# Nanobody substitutions against UPF0235 protein DEO34_05110

The target was UPF0235 protein DEO34_05110 from Gammaproteobacteria.

Target sequence: MSVRNIQFSLRPRIIKEFFALHKNGDELPVWLIWKHEGWLVQLAIRSGARETRADGVLNDRLKLFVKAPPIEGRANQTIIAAIAEAVDTTRSGVQLVSGLKSKQKSVRIELPREAGMRLSQQLASIGH

Starting nanobody, numbered sequentially along the chain: QVQLVESGGGLVQAGGSLRLACIASGRTDSITRMAWFRQAPGKEREFVAAIGLILGRTYYGESVKGRFTISRDNAKNTVYLQMNRLKPEDTAVYFCAASESAGARAPDPEAYAFWGQGTQVTVSS

Predicted starting complex, target first:
Amino acid sequence: MSVRNIQFSLRPRIIKEFFALHKNGDELPVWLIWKHEGWLVQLAIRSGARETRADGVLNDRLKLFVKAPPIEGRANQTIIAAIAEAVDTTRSGVQLVSGLKSKQKSVRIELPREAGMRLSQQLASIGH
Amino acid sequence: QVQLVESGGGLVQAGGSLRLACIASGRTDSITRMAWFRQAPGKEREFVAAIGLILGRTYYGESVKGRFTISRDNAKNTVYLQMNRLKPEDTAVYFCAASESAGARAPDPEAYAFWGQGTQVTVSS
């Protein structure tokens, strides 16, 4: 998107702000959803990276580079641990709820509804 | 159990530098954050710095920000505190601490389940 329209479509921050305004009616990003008394985080994963870090939005998901060896299950463990550290909660409060073997994963975070804006900022800044 | 051993303390002149190390041993795969606290005689324990072991996120007490740098070497289960431009008011016993949880605030000593015995740092004027 952009044209500068094509250029805007290559700028994840602008896309993230646009979707947040349209989907949540507030300032929460489209990849962070209050559901079933917890927070659902929609992720687009790139494993095998040198460092674990967030990199904007891809297809309505928070893009997350993950530093993990190519060993079955290690990327999932790293994702859970990184998210728990990023949002200052325990590993048991963070669960992979879908996408066990997929690059499109969903993670649940057991934190109160009031934490949404803080969570969005903490998650978007992983690795920064 | 986790054991923490500090090293690198000593006597240094004001303006000088020291590097502290804290080596963790035992069940170290459960540790998610390590920190330094300090306590001067007659004063309450003060948060100095902390580092998350997964993302490397750092936290600093206001009195040391810009002068001290915390870093980690996960392969050696070691955390370092580089202390530059030391002042007499930095004189204290420095304690290493470790937490199994990143859920509590980094400056809160109750967030840390494991503590070292401390290393003395003395900064002379």
């Amino acid at each position: 998107m952009s044209v500068r329209n094509i250029q805007f479509s290559l700028r994840p921050r602008i896309i993230k702000e646009f979707f947040a305004l349209h989907k949540n009616g507030d300032e929460l990003p489209v990849w962070l959803i209050w559901k079933h008394e917890g927070w659902l985080v929609q992720l687009a994963i790139r494993s095998g990276a040198r460092e674990t870090r967030a990199d904007g939005v891809l297809n309505d998901r928070l893009k997350l580079f993950v530093k993990a060896p190519p060993i079955e299950g290690r990327a999932n463990q790293t994702i859970i641990a990184a998210i728990a550290e990023a949002v200052d909660t325990t590993r048991s409060g963070v669960q992979l709820v879908s996408g066990l073997k997929s690059k499109q994963k969903s993670v649940r975070i057991e934190l109160p509804r009031e934490a949404g804006m803080r969570l969005s900022q903490q998650l978007a800044s992983i690795g920064h | 159990q986790v054991q923490l051993v500090e090293s690198g303390g000593g006597l240094v002149q004001a303006g000088g530098s020291l590097r502290l190390a804290c080596i963790a041993s035992g069940r170290t795969d459960s540790i998610t954050r390590m920190a330094w606290f300090r306590q001067a005689p007659g004063k309450e324990r003060e948060f100095v710095a902390a580092i998350g072991l997964i993302l490397g996120r750092t936290y600093y007490g206001e009195s040391v920000k810009g002068r001290f740098t915390i870093s980690r070497d996960n392969a050696k289960n070691t955390v370092y505190l580089q202390m530059n431009r030391l002042k007499p008011e930095d004189t204290a016993v420095y304690f290493c601490a470790a937490s199994e949880s990143a859920g509590a605030r980094a400056p809160d000593p109750e967030a840390y389940a494991f503590w070292g015995q401390g290393t003395q740092v003395t900064v002379s004027s």

All structures and binding effects described here, however plausible, were computed rather than measured.

## CDR2 and the helix carrying target E85

Binding to the target was examined for the L55Y mutant, and the prediction was a large loss relative to the running best, then the starting nanobody. In CDR2, L55 had rested against target T52, A82, E85, A86 and I126, with its backbone hydrogen-bonded to E85. The mutant could not be placed reliably, suggesting that tyrosine fitted this largely nonpolar patch poorly.

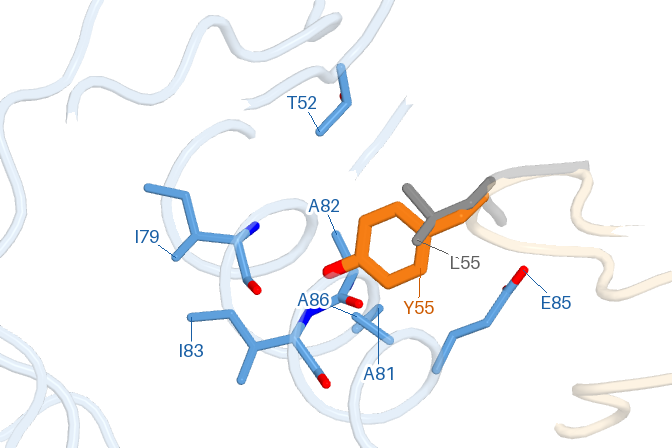
L55Y laid onto the earlier pose near target T52, A82, E85 and A86, with the old side chain gray, the new one orange and target residues blue. In every panel, a dashed line is a polar contact in that particular model; the description keeps to bonds found in a majority of the models.

The L55F mutant was assessed next, and its predicted binding was far weaker than that of the running best. It too lacked a dependable pose. Phenylalanine is hydrophobic and has no hydroxyl, so the size or flat shape of the ring was the likelier obstacle to reproducing the packing of leucine.

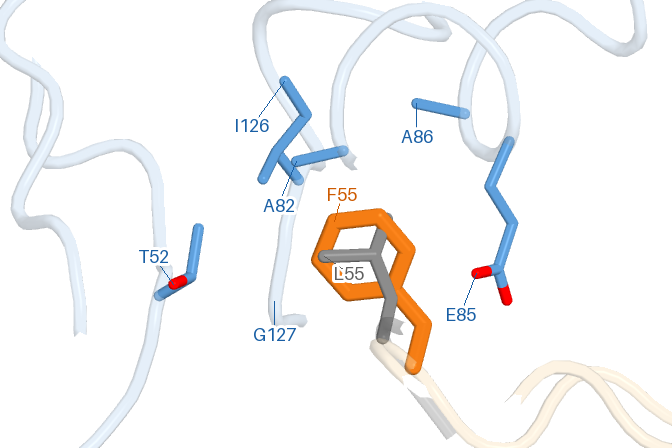
L55F beside target T52, A82, E85, A86 and I126.

L55R on the target gave a probable severe impairment, again without a trustworthy bound structure. Although target E85 offered a negative charge nearby, a long, charged side chain was apparently no substitute for leucine against the alanines and isoleucine of the patch.

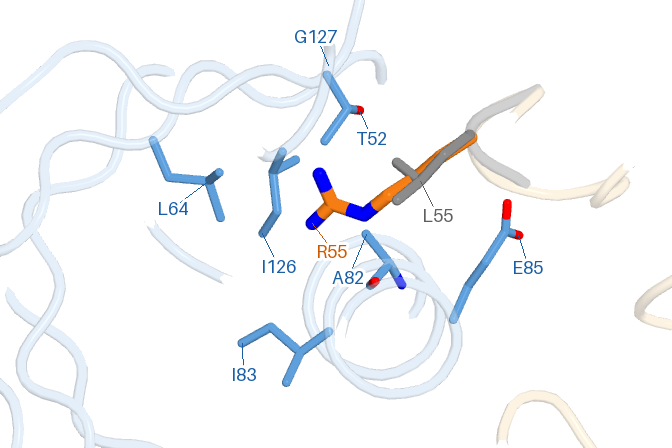
L55R laid onto the earlier pose near target T52, A82, E85 and I126.

Against the target, G52N made for a much worse predicted binder. G52 of CDR2 had only grazed target E85, and no binding mode could be settled on for the mutant. The loop may have needed the small size or backbone freedom of glycine.

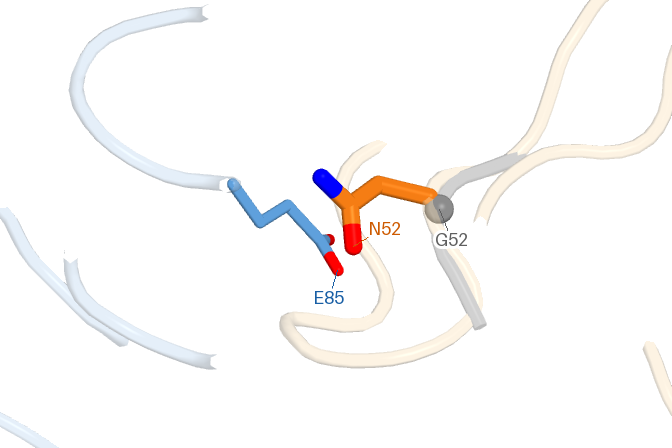
G52N laid onto the earlier pose beside target E85.

## The edge of the site at target D88, T90 and R91

With G56S and S101N, the nanobody likely ranked above the running best as a binder. Position 56 in CDR2 went from brushing target E85 to hydrogen-bonding it through the backbone, while N101 in CDR3 added a faint contact with target R91 to the existing one with T90. Binder R57 gained a hydrogen bond to the backbone of target E85, and binder Y59 gained one to target D88. Serine may have steadied the loop, but the two effects could not be separated. Both substitutions were carried forward.

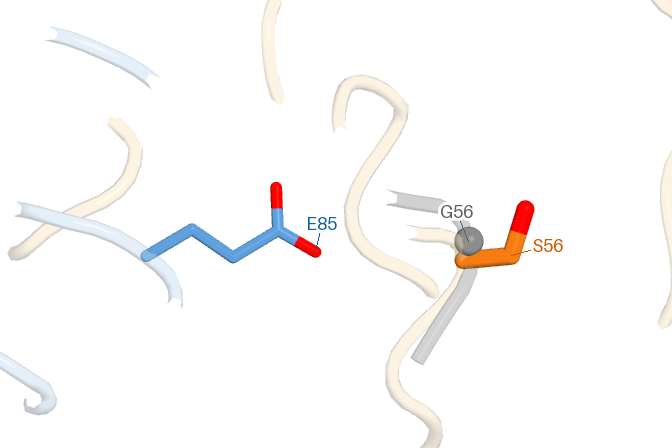
G56S beside target E85.

For the T32D mutant, the computed result was a gain in binding over the running best. T32 in CDR1 had scarcely reached target E85, whereas D32 formed a salt bridge with target R91, and binder N101 now packed against target T90. Pairing a carboxylate with the arginine plausibly explained the gain, and D32 was retained.

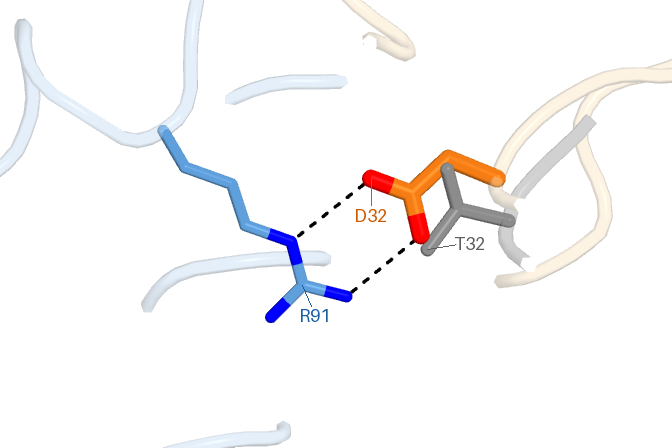
T32D beside target R91.

The mutant combining L53W with the reversion S56G had far weaker predicted binding than the running best. In CDR2, W53 merely skimmed target E85, as leucine had, and G56 kept the backbone hydrogen bond to it. The contacts did not explain the loss; a bulky indole or a more flexible glycine could each have disturbed the loop.

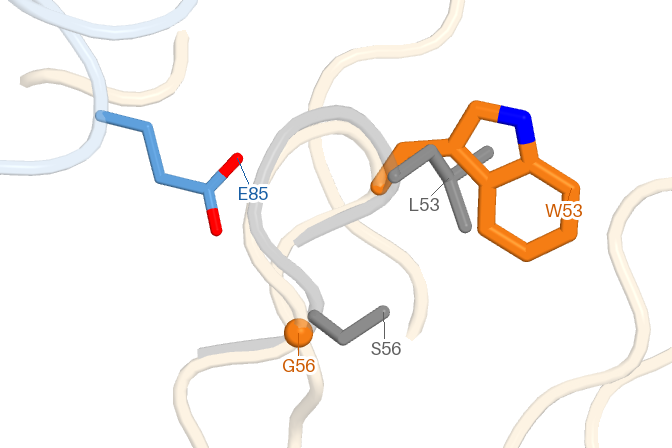
S56G and L53W beside target E85.

A104G on the target was a probable wash and was not adopted. A104 in CDR3 had made no persistent contact, and glycine only brushed target T90, so the methyl group seemed to matter little at this stage.

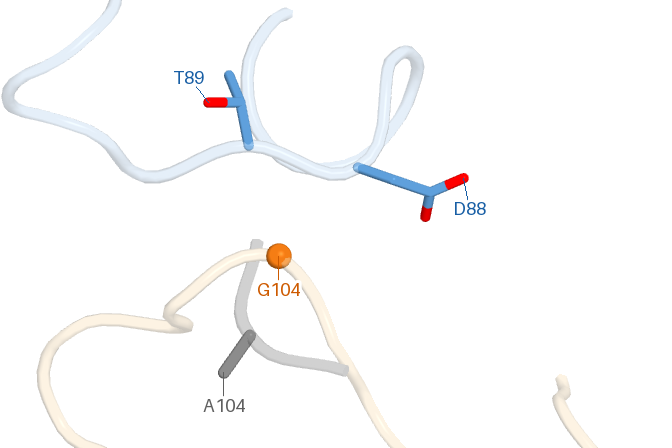
A104G near target D88 and T89.

## CDR1 and the helix-facing side of CDR2

Together, I31E and I54V made for a better predicted binder. E31 in CDR1 lightly touched target R91, where isoleucine had made no lasting contact. V54 in CDR2, though smaller than isoleucine, preserved the packing on target A81 and A82 and the backbone hydrogen bond to E85.

Elsewhere, the backbones of binder D29 and L53 gained hydrogen bonds to target R91 and E85, respectively. Binder R33 formed a salt bridge with target D88, while binder D32 lost its bridge to target R91. Added negative charge near the arginine or a closer fit against the helix could have helped, and the pair entered the running best together.

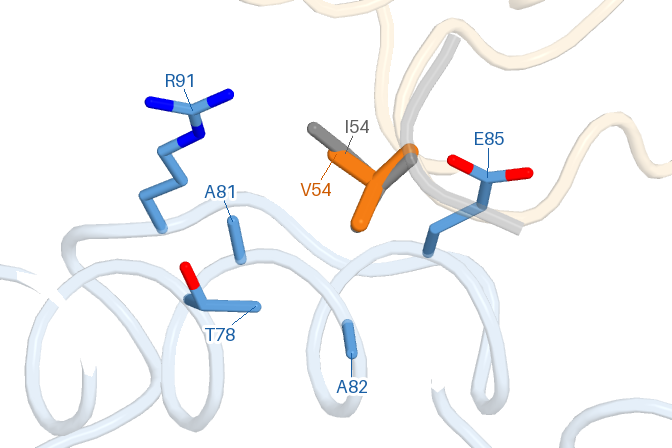
I54V beside target A81, A82, E85 and R91.

With E31Y and L55N, the nanobody likely bound far less well than the running best, and its position on the target was uncertain. The mutant gave up both the acid near target R91 and the leucine on the nonpolar patch. A polar amide at 55 was a plausible cause, given the earlier results there, but Y31 could have contributed.

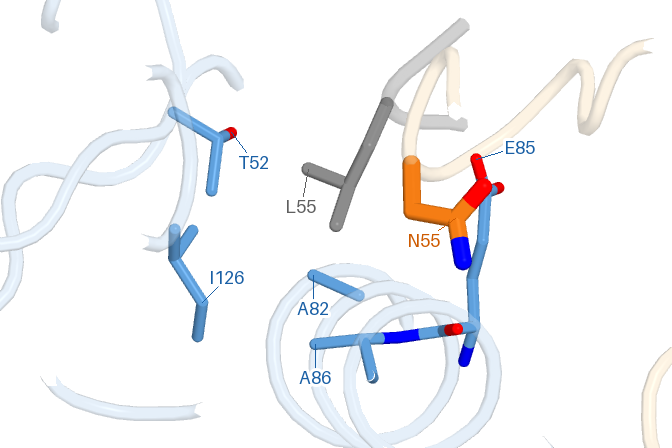
L55N laid onto the earlier pose near target T52, A82, E85, A86 and I126.

## CDR2 and CDR3 around target D88

Binding was examined for the D29Y and A104H mutant, and the model indicated a large loss relative to the running best. Y29 in CDR1 kept only a marginal contact with target R91 in place of the backbone hydrogen bond. A104 had by now acquired a backbone-to-backbone hydrogen bond with target D88; H104 instead packed on that residue and bonded to its backbone through the side chain. Binder L53 also lost its bond to target E85. Either larger residue could have shifted the loops.

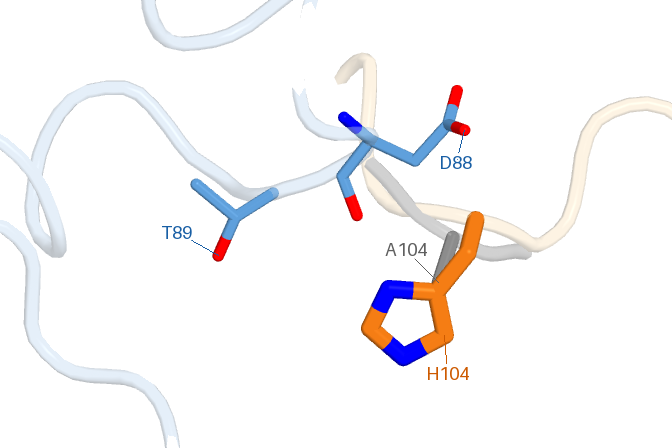
A104H beside target D88 and T89.

The mutant carrying Y59F and A104G was predicted to bind more weakly than the running best. Lacking the hydroxyl, F59 in CDR2 lay against target D88 without hydrogen-bonding to it. G104 lost the backbone bond to D88 and only grazed target T90, and the bond from binder L53 to target E85 disappeared. Poorer hydrogen bonding around D88 was a reasonable explanation, though neither substitution could be singled out.

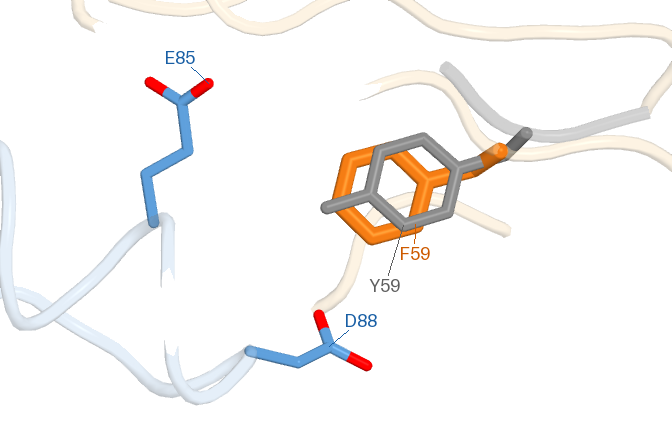
Y59F beside target E85 and D88.

R57K on the target gave a probable improvement and was carried forward. In CDR2, lysine preserved the salt bridge with target D88, the hydrogen bond to the backbone of A86, and both the packing and the main-chain bond with E85. It gave up packing on A86 and the bond to the backbone of E85, and binder R33 lost its bridge to target D88. These losses did not account for a gain, but the smaller charged group may have fitted more easily.

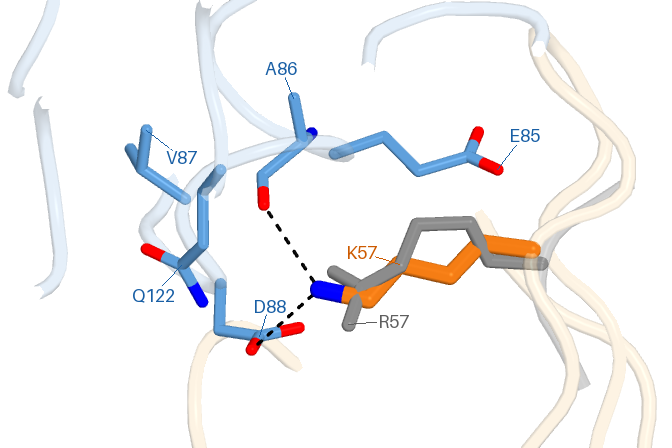
R57K beside target E85, A86, D88 and Q122.

Applied alone to this running best, A104G made for a worse predicted binder. The backbone-to-backbone bond with target D88 vanished, and renewed packing and a salt bridge between binder D32 and target R91 did not make up the difference. Glycine has the same bonding groups as alanine, so its flexibility was the likely cause. That would also explain why it had been neutral before the bond existed.

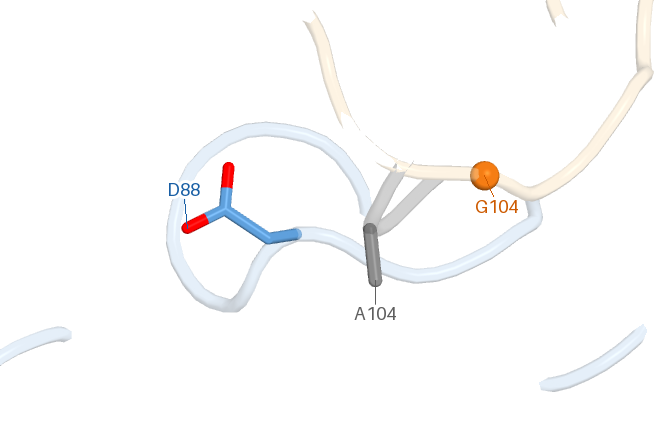
A104G beside target D88.

With L55I and K57N, the nanobody likely ranked far below the running best. I55 kept the contacts of leucine, whereas the short, neutral N57 held on to target E85 but lost the salt bridge with D88 and the bond to A86. Binder Y59 switched from target D88 to the backbone of E85, and binder D29 and L53 lost their backbone bonds. Salt bridges appeared from binder D32 to target R91 and from binder R105 to target D88. Removal of the charge at 57 was a plausible cause, although the different branching of isoleucine could not be excluded.

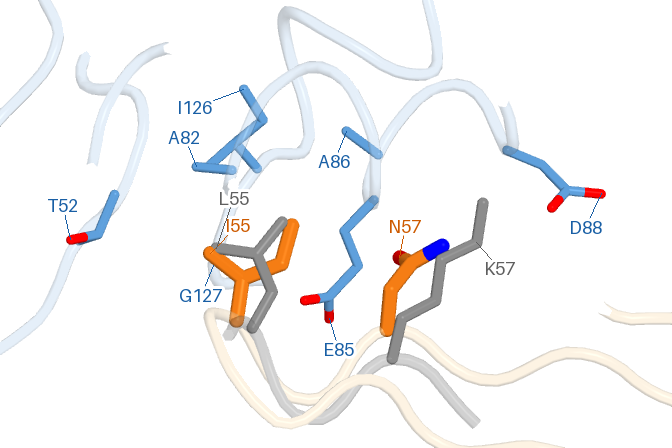
L55I and K57N beside target T52, A82, E85, A86, D88 and I126.

## The loops near target E85 and R91

For the L53F mutant, the computed result was a large loss of binding relative to the running best. The backbone hydrogen bond from position 53 to target E85 dwindled to a slight touch, and binder D29 lost its bond to target R91. Together with the tryptophan mutant, this suggested that an aromatic ring at 53 hindered the seating of CDR2.

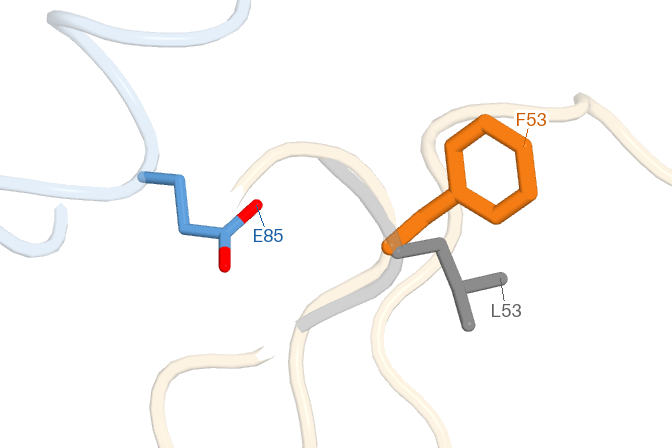
L53F beside target E85.

The A102F and A104G mutant had predicted binding on par with the running best and was not kept. In CDR3, A102 had made no stable contact, but F102 packed against target A81, A84, E85 and R91. Target R91 also gained a salt bridge from binder D32 and packing from binder N101. Meanwhile, G104 lost the bond to target D88, and binder D29 and L53 lost their backbone bonds. Since A104G alone had been unfavorable in this background, the phenylalanine probably offset its cost.

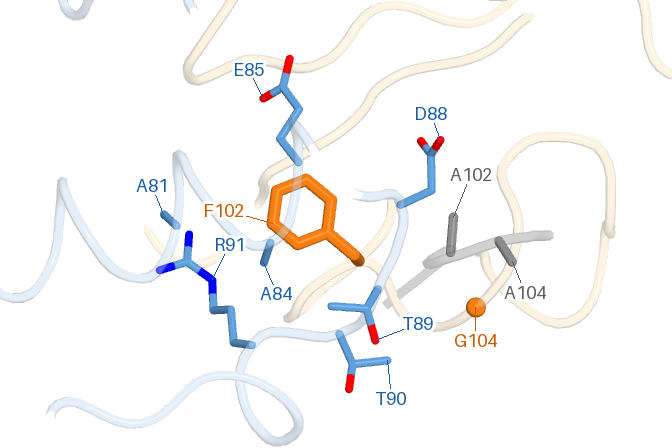
A102F and A104G near target A81, A84, E85, D88 and R91.

D32T with D108N on the target gave a probable impairment. D32 had been only in passing contact with target E85, and T32 packed against target R91, while position 108 in CDR3 made no steady contact in either form. Binder L53 lost its backbone bond to target E85. Less negative charge near R91 may have mattered, but the substitutions were not tested separately in this background.

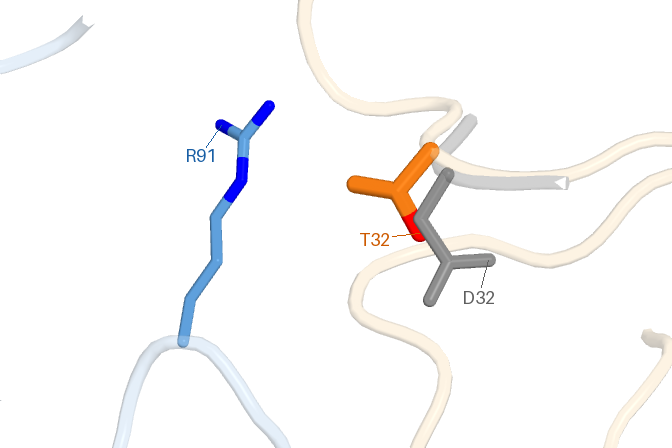
D32T beside target R91.

## The interface as a whole

The best design overall carried I31E, T32D, I54V, G56S, R57K and S101N. It was predicted to bind far better than the starting nanobody, with a confidently modelled interface that also included a salt bridge from binder D29 to target R74.

Final sequence: QVQLVESGGGLVQAGGSLRLACIASGRTDSEDRMAWFRQAPGKEREFVAAIGLVLSKTYYGESVKGRFTISRDNAKNTVYLQMNRLKPEDTAVYFCAASENAGARAPDPEAYAFWGQGTQVTVSS

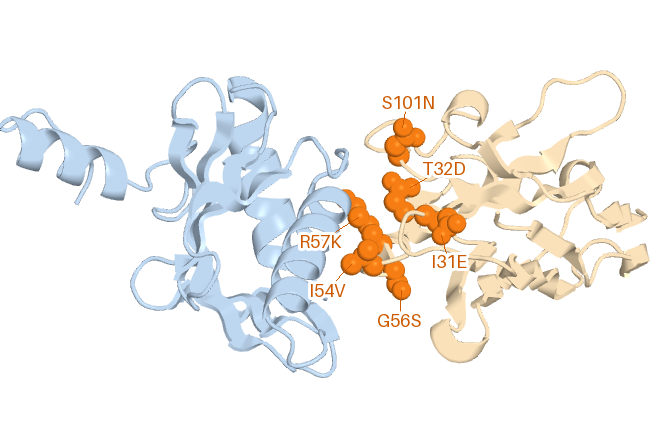
The final complex, with the target pale blue, the nanobody pale orange and the side chains that differ from the start as orange spheres.

The predictions favored an interface centered on CDR2, with the backbone of binder residues 53 to 57 hydrogen-bonded to target E85. They favored leucine at 55 on the patch formed by target T52, A82, A86 and I126, a small aliphatic residue at 54 against target A81 and A82, and glycine at 52 and leucine at 53. Around target D88, the preferred arrangement was lysine at 57, a tyrosine hydroxyl at 59 and alanine at 104. Acidic CDR1 residues suited the region of target R74 and R91, most clearly aspartate at 32. Serine at 56 and asparagine at 101 were favored as a pair, and phenylalanine at 102 remained an unisolated possibility.

The predictions argued against aromatic residues at 53 or 55, arginine at 55, asparagine at 52, and glycine at 104 once that backbone had engaged target D88. With less certainty, because they came in paired substitutions, they also disfavored a polar amide at 55 and loss of the positive charge at 57.